Biochemist: The target is an M67 family metallopeptidase from Algoriphagus: MLCITSSVFHQLLDEVEMVPEESCGFLFGKTENGDTKICEIMPVSNVSPDNKEVRFLIDGKDFMRAEKLADDNNLNLTGIYHTHLINSAYPSETDRVSAFPNFSYLIIAIPNLKYSDMKFWKLNKSNQFEEEAFRILN

The starting binder is a nanobody of 117 residues: QVQLVESGGGLVQAGGSLRLSCAASGITFSSNTLAWYRQDPGKQRALVARITIFGYTKYDDSVKGRFTISRDNAKNTVHLQMNSLKPEDTAVYYCNANDPLDERDYWGQGTQVTVSS

This is the structural model for those sequences.
């Protein structure tokens, strides 16, 4: 079962609302007995050379920093989040082709720069996104 | 066995500054989210400032630009620099540590801050 802590949920909203470009970052957590708890995030710059209102890209140096932060803090690098400025938390084809297996992908919809919905996605064996059920812990 | 001990509170005139400190034993601050809360009589504790294990901060709007939270993981301490103090900042201030994996909260005993006009 995938869950995020209340502090992560509120921190995500603080980071993404009112930002007029796709924002992104890393998700960190622990997995125990098949249950994954996401408890920390690392916001990073969107370095897409394309229109950042509809695309995101994470610098390879930020991937290396995220891996080091996970190791230093005895956490797993669990996934990546990014925003959609439209009212859809569904992944695009570009999102799919850029995705790594075994990562959870959090898409946060912020129509009019305000949170409306979020969904988790993970690549299946056919390299297609499947939605992951999740809970927000209180 | 976990102890959080606040210091640095006291009486100060409006416009003045205080630096609150919190030292911990029995817990490693480097793996905890750290925060300062305040409590007014008859009210629930309210967040003043928070700093994550990765160093990301959040401030209550009423203190933004005047207060600064910082952590010193090597000394196992967290600090709140309180500048441009106002009478409405008068409260008991509490140090908090939260383990992000088990979500357990640890609290200090509190320190009184009194800002006179």
């Amino acid at each position: 079962m995938l869950c995020i802590t209340s502090s992560v949920f509120h921190q995500l909203l603080d980071e993404v609302e009112m930002v007029p470009e796709e924002s992104c970052g890393f998700l960190f957590g622990k997995t125990e007995n098949g249950d994954t708890k996401i408890c920390e995030i690392m916001p990073v710059s969107n370095v897409s050379p394309d229109n950042k209102e509809v695309r995101f890209l994470i610098d390879g140096k930020d991937f290396m920093r995220a891996e080091k932060l996970a190791d230093d803090n005895n956490l797993n690098l669990t996934g990546i989040y990014h925003t959609h400025l439209i009212n859809s938390a569904y992944p695009s084809e570009t999102d799919r082709v850029s995705a790594f297996p075994n990562f959870s992908y959090l898409i946060i919809a912020i129509p009019n720069l305000k949170y409306s919905d979020m969904k988790f996605w993970k690549l299946n064996k056919s390299n297609q996104f499947e939605e992951e059920a999740f809970r927000i812990l209180n | 066995q976990v102890q959080l001990v606040e210091s640095g509170g006291g009486l100060v005139q409006a416009g003045g500054s205080l630096r609150l400190s919190c030292a911990a034993s029995g817990i490693t601050f480097s793996s905890n989210t750290l925060a300062w809360y305040r409590q007014d009589p008859g009210k629930q504790r309210a967040l003043v400032a928070r700093i994550t294990i990765f160093g990301y901060t959040k401030y209550d709007d009423s203190v933004k630009g005047r207060f600064t939270i910082s952590r010193d993981n090597a000394k196992n301490t967290v600090h709140l620099q309180m500048n441009s103090l106002k009478p409405e900042d008068t409260a008991v201030y509490y140090c908090n540590a939260n383990d992000p994996l088990d979500e357990r909260d640890y609290w200090g005993q509190g320190t009184q801050v009194t800002v006179s006009s």

Numbering runs sequentially along each chain, with no antibody scheme. Where does the nanobody sit?

Structural biologist: Every structure and outcome here is computed, and nothing about binding has been measured. The site spans helices and strands of the target. In the binder's CDR2, F54 lies against target F28, E40, I41, L69 and N73, a largely hydrophobic patch with a polar edge. Binder I53 touches target E40 and N73, Y56 rests on target M42 and P43, and K58 forms a salt bridge with target D14. In CDR3, P100 meets target C39, and L101 makes a backbone hydrogen bond to target K37.

Biochemist: Each variant is built on the best design so far, the parent, and compared with it. What does Y56->W do in CDR2?

Structural biologist: It scores below the parent and is dropped. Tyrosine lies against target M42 and P43, whereas the tryptophan variant cannot be placed reliably. The larger ring may be hard to accommodate, but there is no trustworthy structure to confirm that.

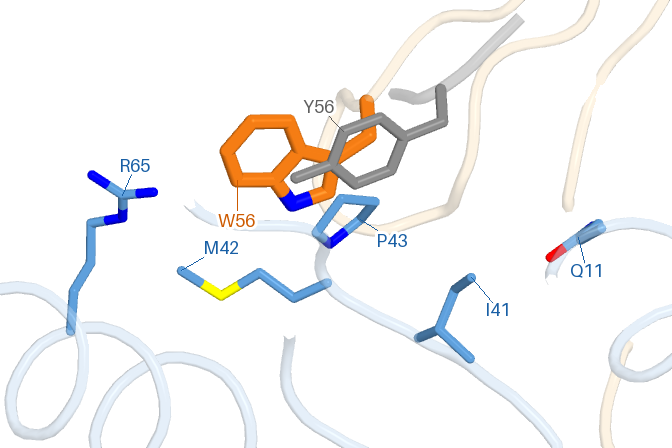
Y56->W near target M42, P43 and R65, with the old side chain in gray, the new one in orange and target residues in blue. Dashes in these pictures mark polar contacts in a single prediction; a bond that most other predictions lack is treated as absent in the text.

Biochemist: And P100->N, in CDR3?

Structural biologist: That variant ranks higher and becomes the parent. Proline simply touches target C39. Asparagine keeps that contact, reaches target S7, and hydrogen bonds to target E40 and the backbone of C39, while its own backbone bonds to target T5. Proline has neither a backbone NH nor a polar side chain, so asparagine probably satisfies groups that proline cannot. Elsewhere, binder N98 gains a hydrogen bond to target S7, and binder R50 takes over from K58 in pairing with target D14.

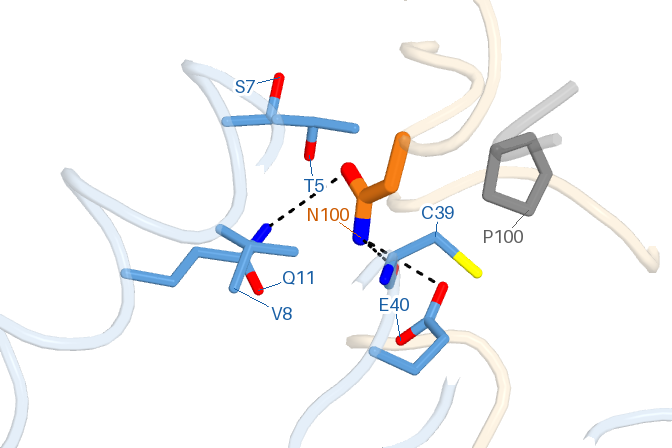
P100->N among target T5, S7, C39 and E40.

Biochemist: What about T33->N/L101->F, in CDR1 and CDR3?

Structural biologist: It scores about level with the parent, so neither substitution is kept. Binder T33 only grazes target Q11 and E40, whereas N33 hydrogen bonds to E40. F101 covers target K30, K37 and C39 as leucine does, and adds a backbone bond to K37. However, the bonds from binder N98 to target S7 and from binder N100 to target T5 disappear, so gains and losses may cancel.

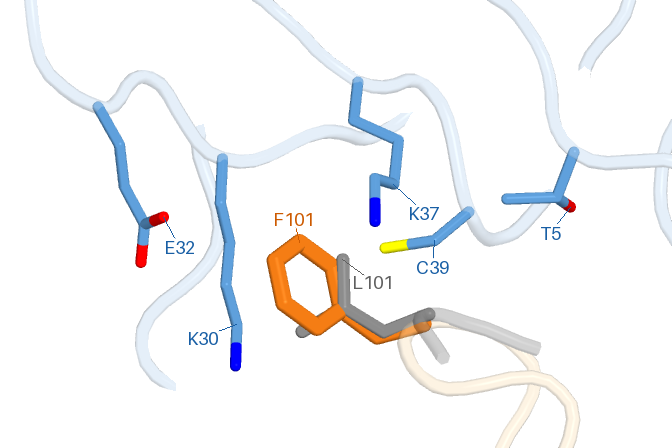
L101->F beside target K30, K37 and C39.

Biochemist: How does T33->A fare?

Structural biologist: It is predicted to bind more weakly, and threonine stays. Alanine removes the hydroxyl and methyl groups of a side chain close to target Q11 and E40, and no dependable arrangement of the complex emerges. Threonine's faint contacts do not readily explain this.

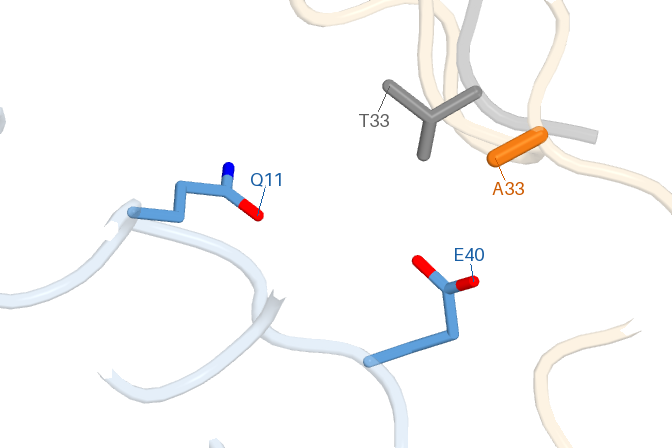
T33->A with target Q11 and E40.

Biochemist: What happens with Y56->D/E103->I, in CDR2 and CDR3?

Structural biologist: The pair ranks lower and is set aside. In this parent, Y56 touches target M42 and P43 and hydrogen bonds to target R65, while aspartate hardly reaches the surface. Binder E103 bonds to the backbone of target S6 and S7, at the start of a helix, where a carboxylate is generally well suited. Isoleucine cannot make those bonds and lies against target L137 instead. Binder N100 also loses its contacts with target T5 and S7. Either substitution could be responsible.

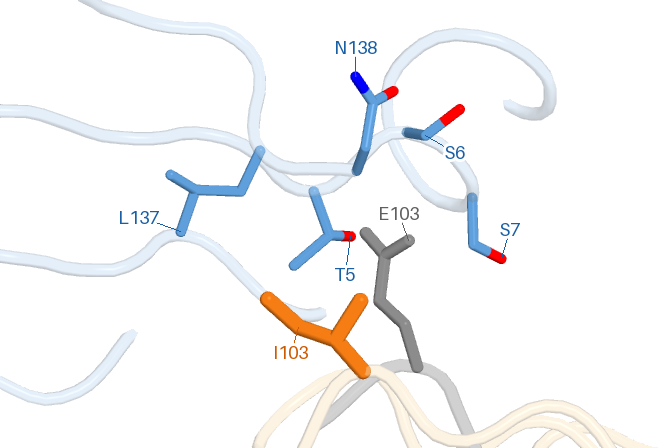
E103->I with target T5, S6, S7 and L137.

Biochemist: And R50->H/N98->Y, in the same two loops?

Structural biologist: This scores far below the parent, which stays. Binder R50 has a salt bridge with target D14, and N98 a hydrogen bond to target S7; the variant has no reliable placement. Histidine is shorter than arginine and mostly neutral, and tyrosine is much bulkier than asparagine. A lost charge pair and crowding are both plausible, but cannot be separated.

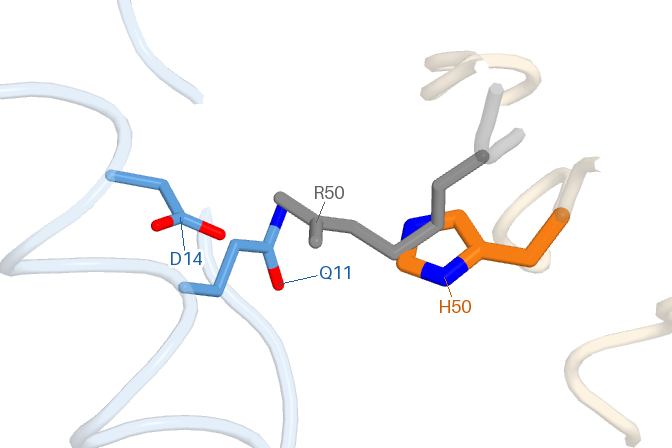
R50->H near target Q11 and D14.

Biochemist: What does L101->Y do in CDR3?

Structural biologist: It is predicted to bind more tightly and is carried forward. Tyrosine retains leucine's contacts with target K30, K37 and C39, makes a backbone bond to K37, and hydrogen bonds to target E32. Phenylalanine offers the same contacts except the one to E32, which suggests that the hydroxyl matters. The comparison is imperfect, because phenylalanine comes paired with T33->N.

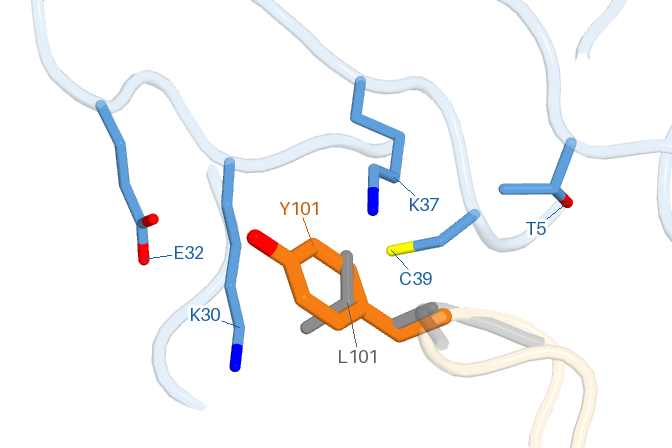
L101->Y beside target K30, E32, K37 and C39.

Biochemist: How about F54->H/Y56->N, both in CDR2?

Structural biologist: That ranks far lower and is discarded. The parent's F54 nestles among target F28, I41, M42, L69 and L75, also touching E40 and N73, while Y56 contacts target M42 and R65. The variant's position on the target is uncertain. Both replacements are smaller and more polar, so they probably cover this hydrophobic surface poorly, though neither is isolated here.

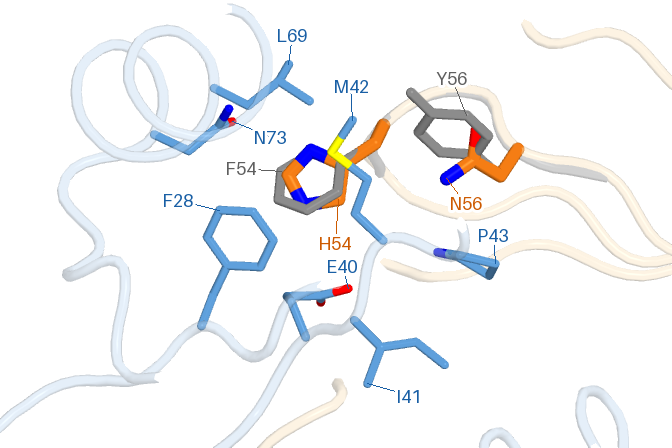
F54->H/Y56->N laid onto the earlier design's pose, near target F28, I41, M42, P43 and L69.

Biochemist: And I53->H, next door?

Structural biologist: It scores above the parent and replaces it. Isoleucine only leans on target E40, whereas histidine touches and hydrogen bonds to both E40 and N73. A polar ring plausibly suits this edge of the patch. Binder T33 and T52 also gain contacts with target Q11, and K58 regains its salt bridge with target D14, although F54 loses contact with target I41 and N73.

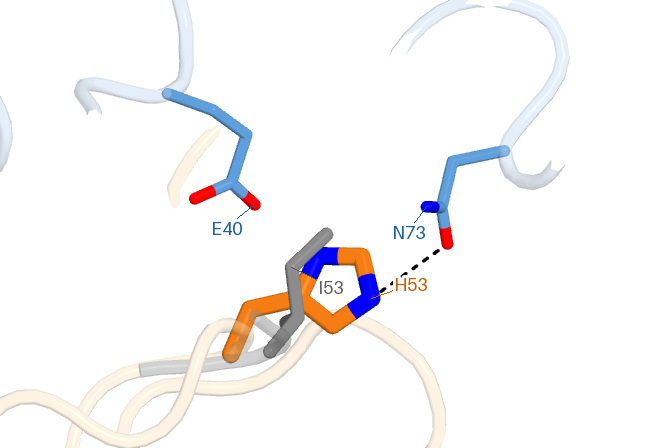
I53->H with target E40 and N73.

Biochemist: What comes of R50->K/N100->T, in CDR2 and CDR3?

Structural biologist: The variant is predicted to bind far more weakly, so the parent stands. Lysine keeps the positive charge but scarcely reaches target D14, and the salt bridge goes. Threonine still bonds to target E40, but lacks asparagine's bonds to target T5, Q11 and the C39 backbone. Binder T33 and T52 lose target Q11 too. Both substitutions look conservative, yet reach and geometry seem to matter at one or both positions.

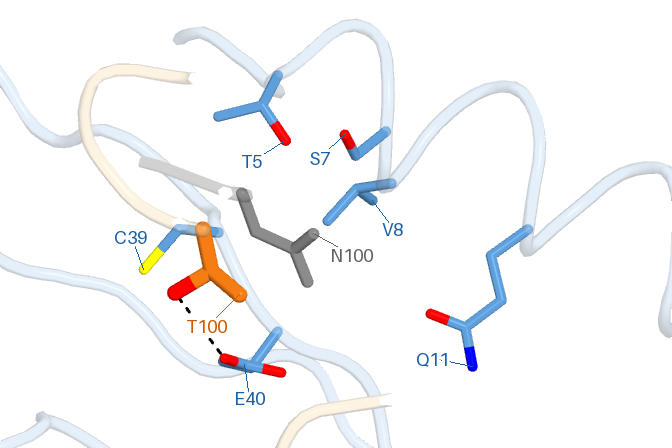
N100->T among target T5, Q11, C39 and E40.

Biochemist: What about D102->R, in CDR3?

Structural biologist: It ranks far lower, and aspartate is retained. Neither side chain has a consistent target contact, so direct interactions do not explain the drop. Nearby, binder N100 loses its bond to target Q11, and E103 its bond to the backbone of target S7. Reversing the charge may disturb the loop that presents them.

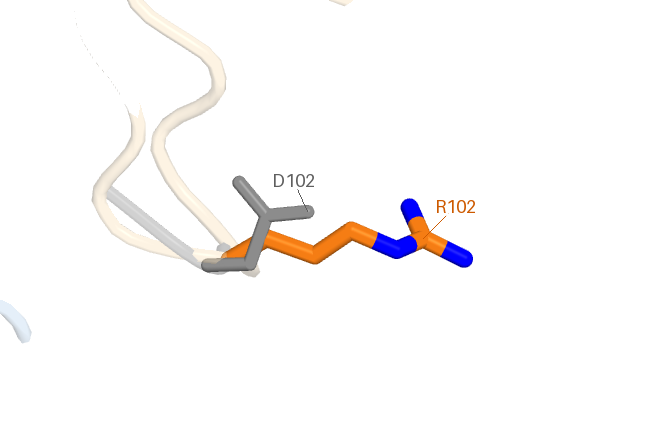
D102->R, with no target residue close enough to be drawn.

Biochemist: And S31->R/T33->I, in CDR1?

Structural biologist: Together they score far below the parent and are not kept. Binder S31 just brushes target E40, and T33 now hydrogen bonds to target Q11. No convincing complex is predicted for the variant. Isoleucine, like alanine, lacks a polar group for that bond, but the long, charged arginine could equally be the problem.

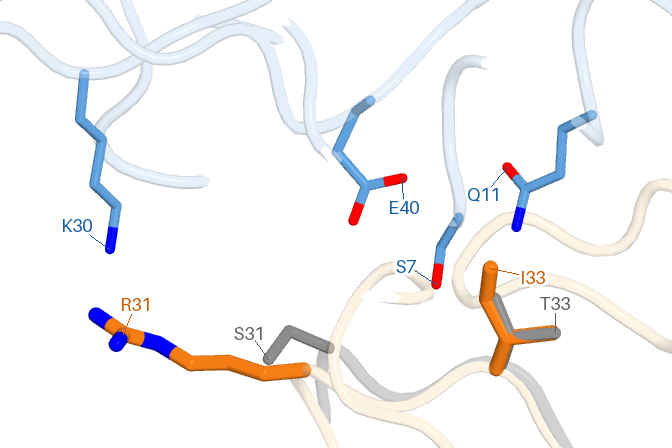
S31->R/T33->I laid onto the earlier design's pose, near target S7, Q11, K30 and E40.

Biochemist: How does Y56->V/N98->H do, in CDR2 and CDR3?

Structural biologist: It ranks higher, and both substitutions pass into the parent. Valine keeps tyrosine's contact with target P43 and exchanges target M42 for E15. Histidine preserves the hydrogen bond to target S7 and also presses against it. Binder N100 gains contacts with target S7 and V8, while T33 and T52 lose target Q11. Position 56 evidently can do without a ring, but the credit cannot be divided.

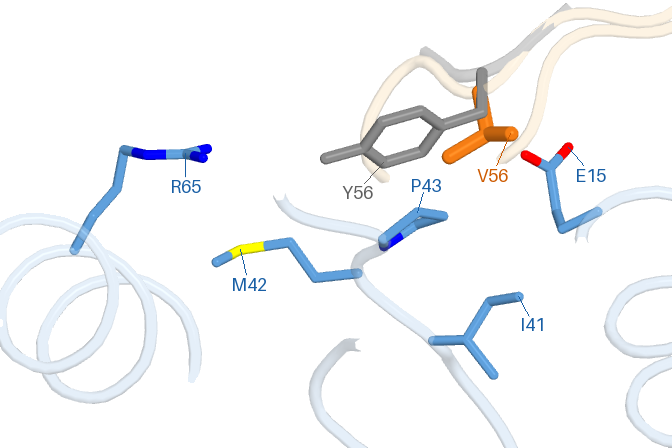
Y56->V near target E15, M42 and P43.

Biochemist: What does G55->L do in CDR2?

Structural biologist: The ranking is essentially unchanged, so glycine stays. Neither residue engages the target steadily, and the added hydrophobic side chain apparently finds nothing to cover.

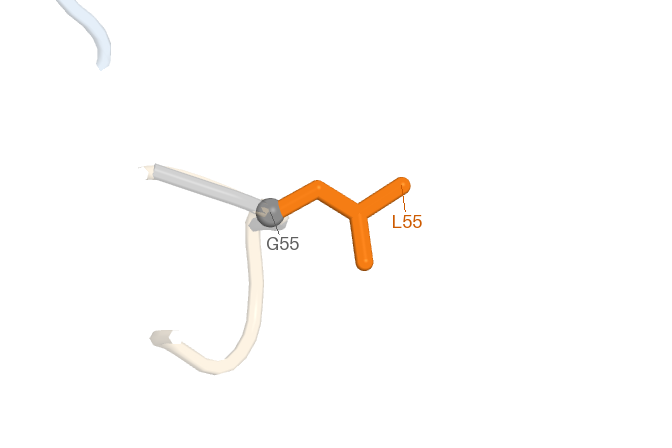
G55->L, with no target residue near enough to show.

Biochemist: And N32->K, in CDR1?

Structural biologist: This one scores above the parent and is adopted. Neither asparagine nor lysine holds a target contact, though neighbouring binder T33 recovers its hydrogen bond to target Q11. An effect on loop shape or longer-range electrostatics is possible, but the contacts do not settle it.

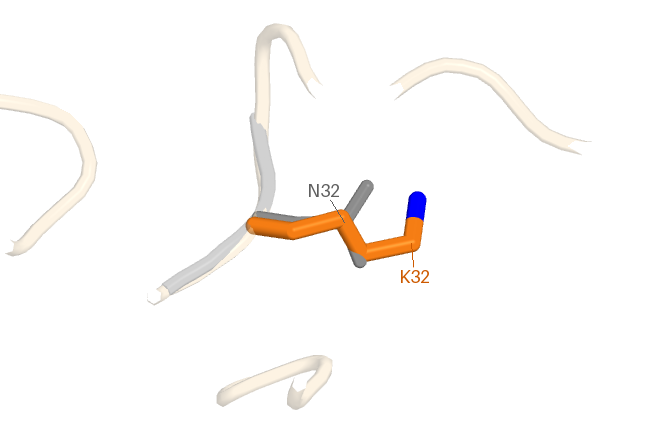
N32->K, with no target residue within drawing range.

Biochemist: What about H53->I/D105->S, in CDR2 and CDR3?

Structural biologist: It is predicted to bind more tightly and becomes the parent. Restoring isoleucine gives up the hydrogen bonds to target E40 and N73, leaving contact with E40. Binder position 105 has no steady contact before or after. Binder T33 loses target Q11, and F54 loses target N73 and L75, so the contacts do not explain the gain. Since histidine outranks isoleucine in an earlier parent, removing the charge at 105 may help, or the preference at 53 may depend on its surroundings.

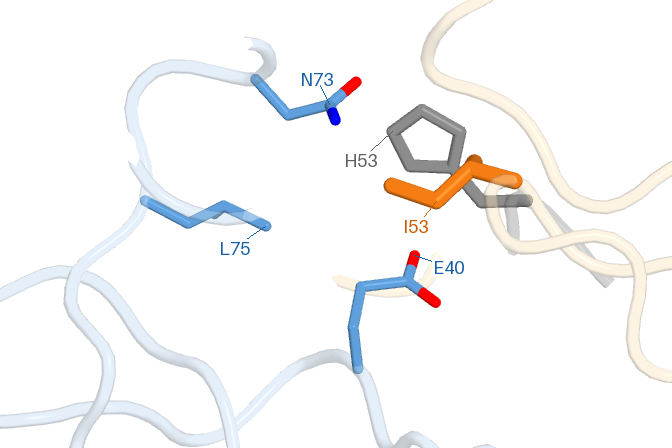
H53->I with target E40, N73 and L75.

Biochemist: Which design is best overall?

Structural biologist: This last parent, which ranks far higher than the start and has a confidently predicted interface. It carries N32->K/Y56->V/N98->H/P100->N/L101->Y/D105->S.

Its sequence is: QVQLVESGGGLVQAGGSLRLSCAASGITFSSKTLAWYRQDPGKQRALVARITIFGVTKYDDSVKGRFTISRDNAKNTVHLQMNSLKPEDTAVYYCNAHDNYDERSYWGQGTQVTVSS

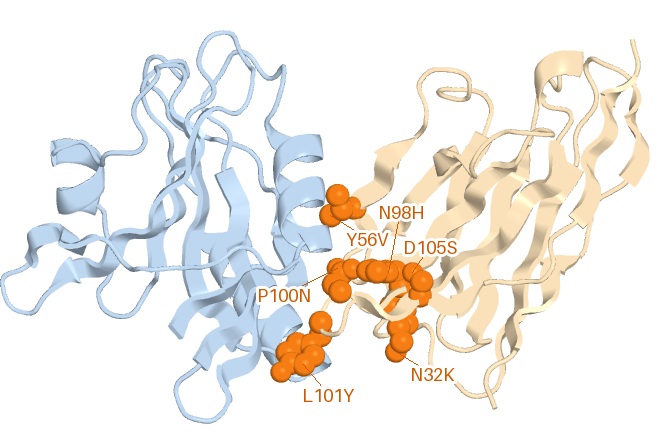
The whole final complex, with the target in pale blue, the binder in pale orange and side chains that differ from the start as orange spheres.

Biochemist: So what does this target want from a binder?

Structural biologist: The predictions favor a hydrophobic anchor in CDR2 and a hydrogen bond network in CDR3. Binder F54 covers the patch around target F28, I41 and L69, flanked by I53 on target E40 and a compact V56 on target P43. Position 53 also accommodates histidine. Long, positive side chains at binder R50 and K58 pair with target D14.

In CDR3, they favor a small amide at 100 to link target T5, C39 and E40, and a hydroxyl-bearing ring at 101 to lie over target K30 and K37 while reaching E32. A carboxylate at binder 103 meets the backbone of target S6 and S7. Away from direct contact, they prefer lysine to asparagine at binder 32.

In the binder, they argue against tryptophan at 56, alanine at 33 and arginine at 102. With less certainty, because those substitutions come in pairs, they also disfavor shortening R50, making F54 polar, and replacing N100 with threonine or E103 with a hydrophobic residue.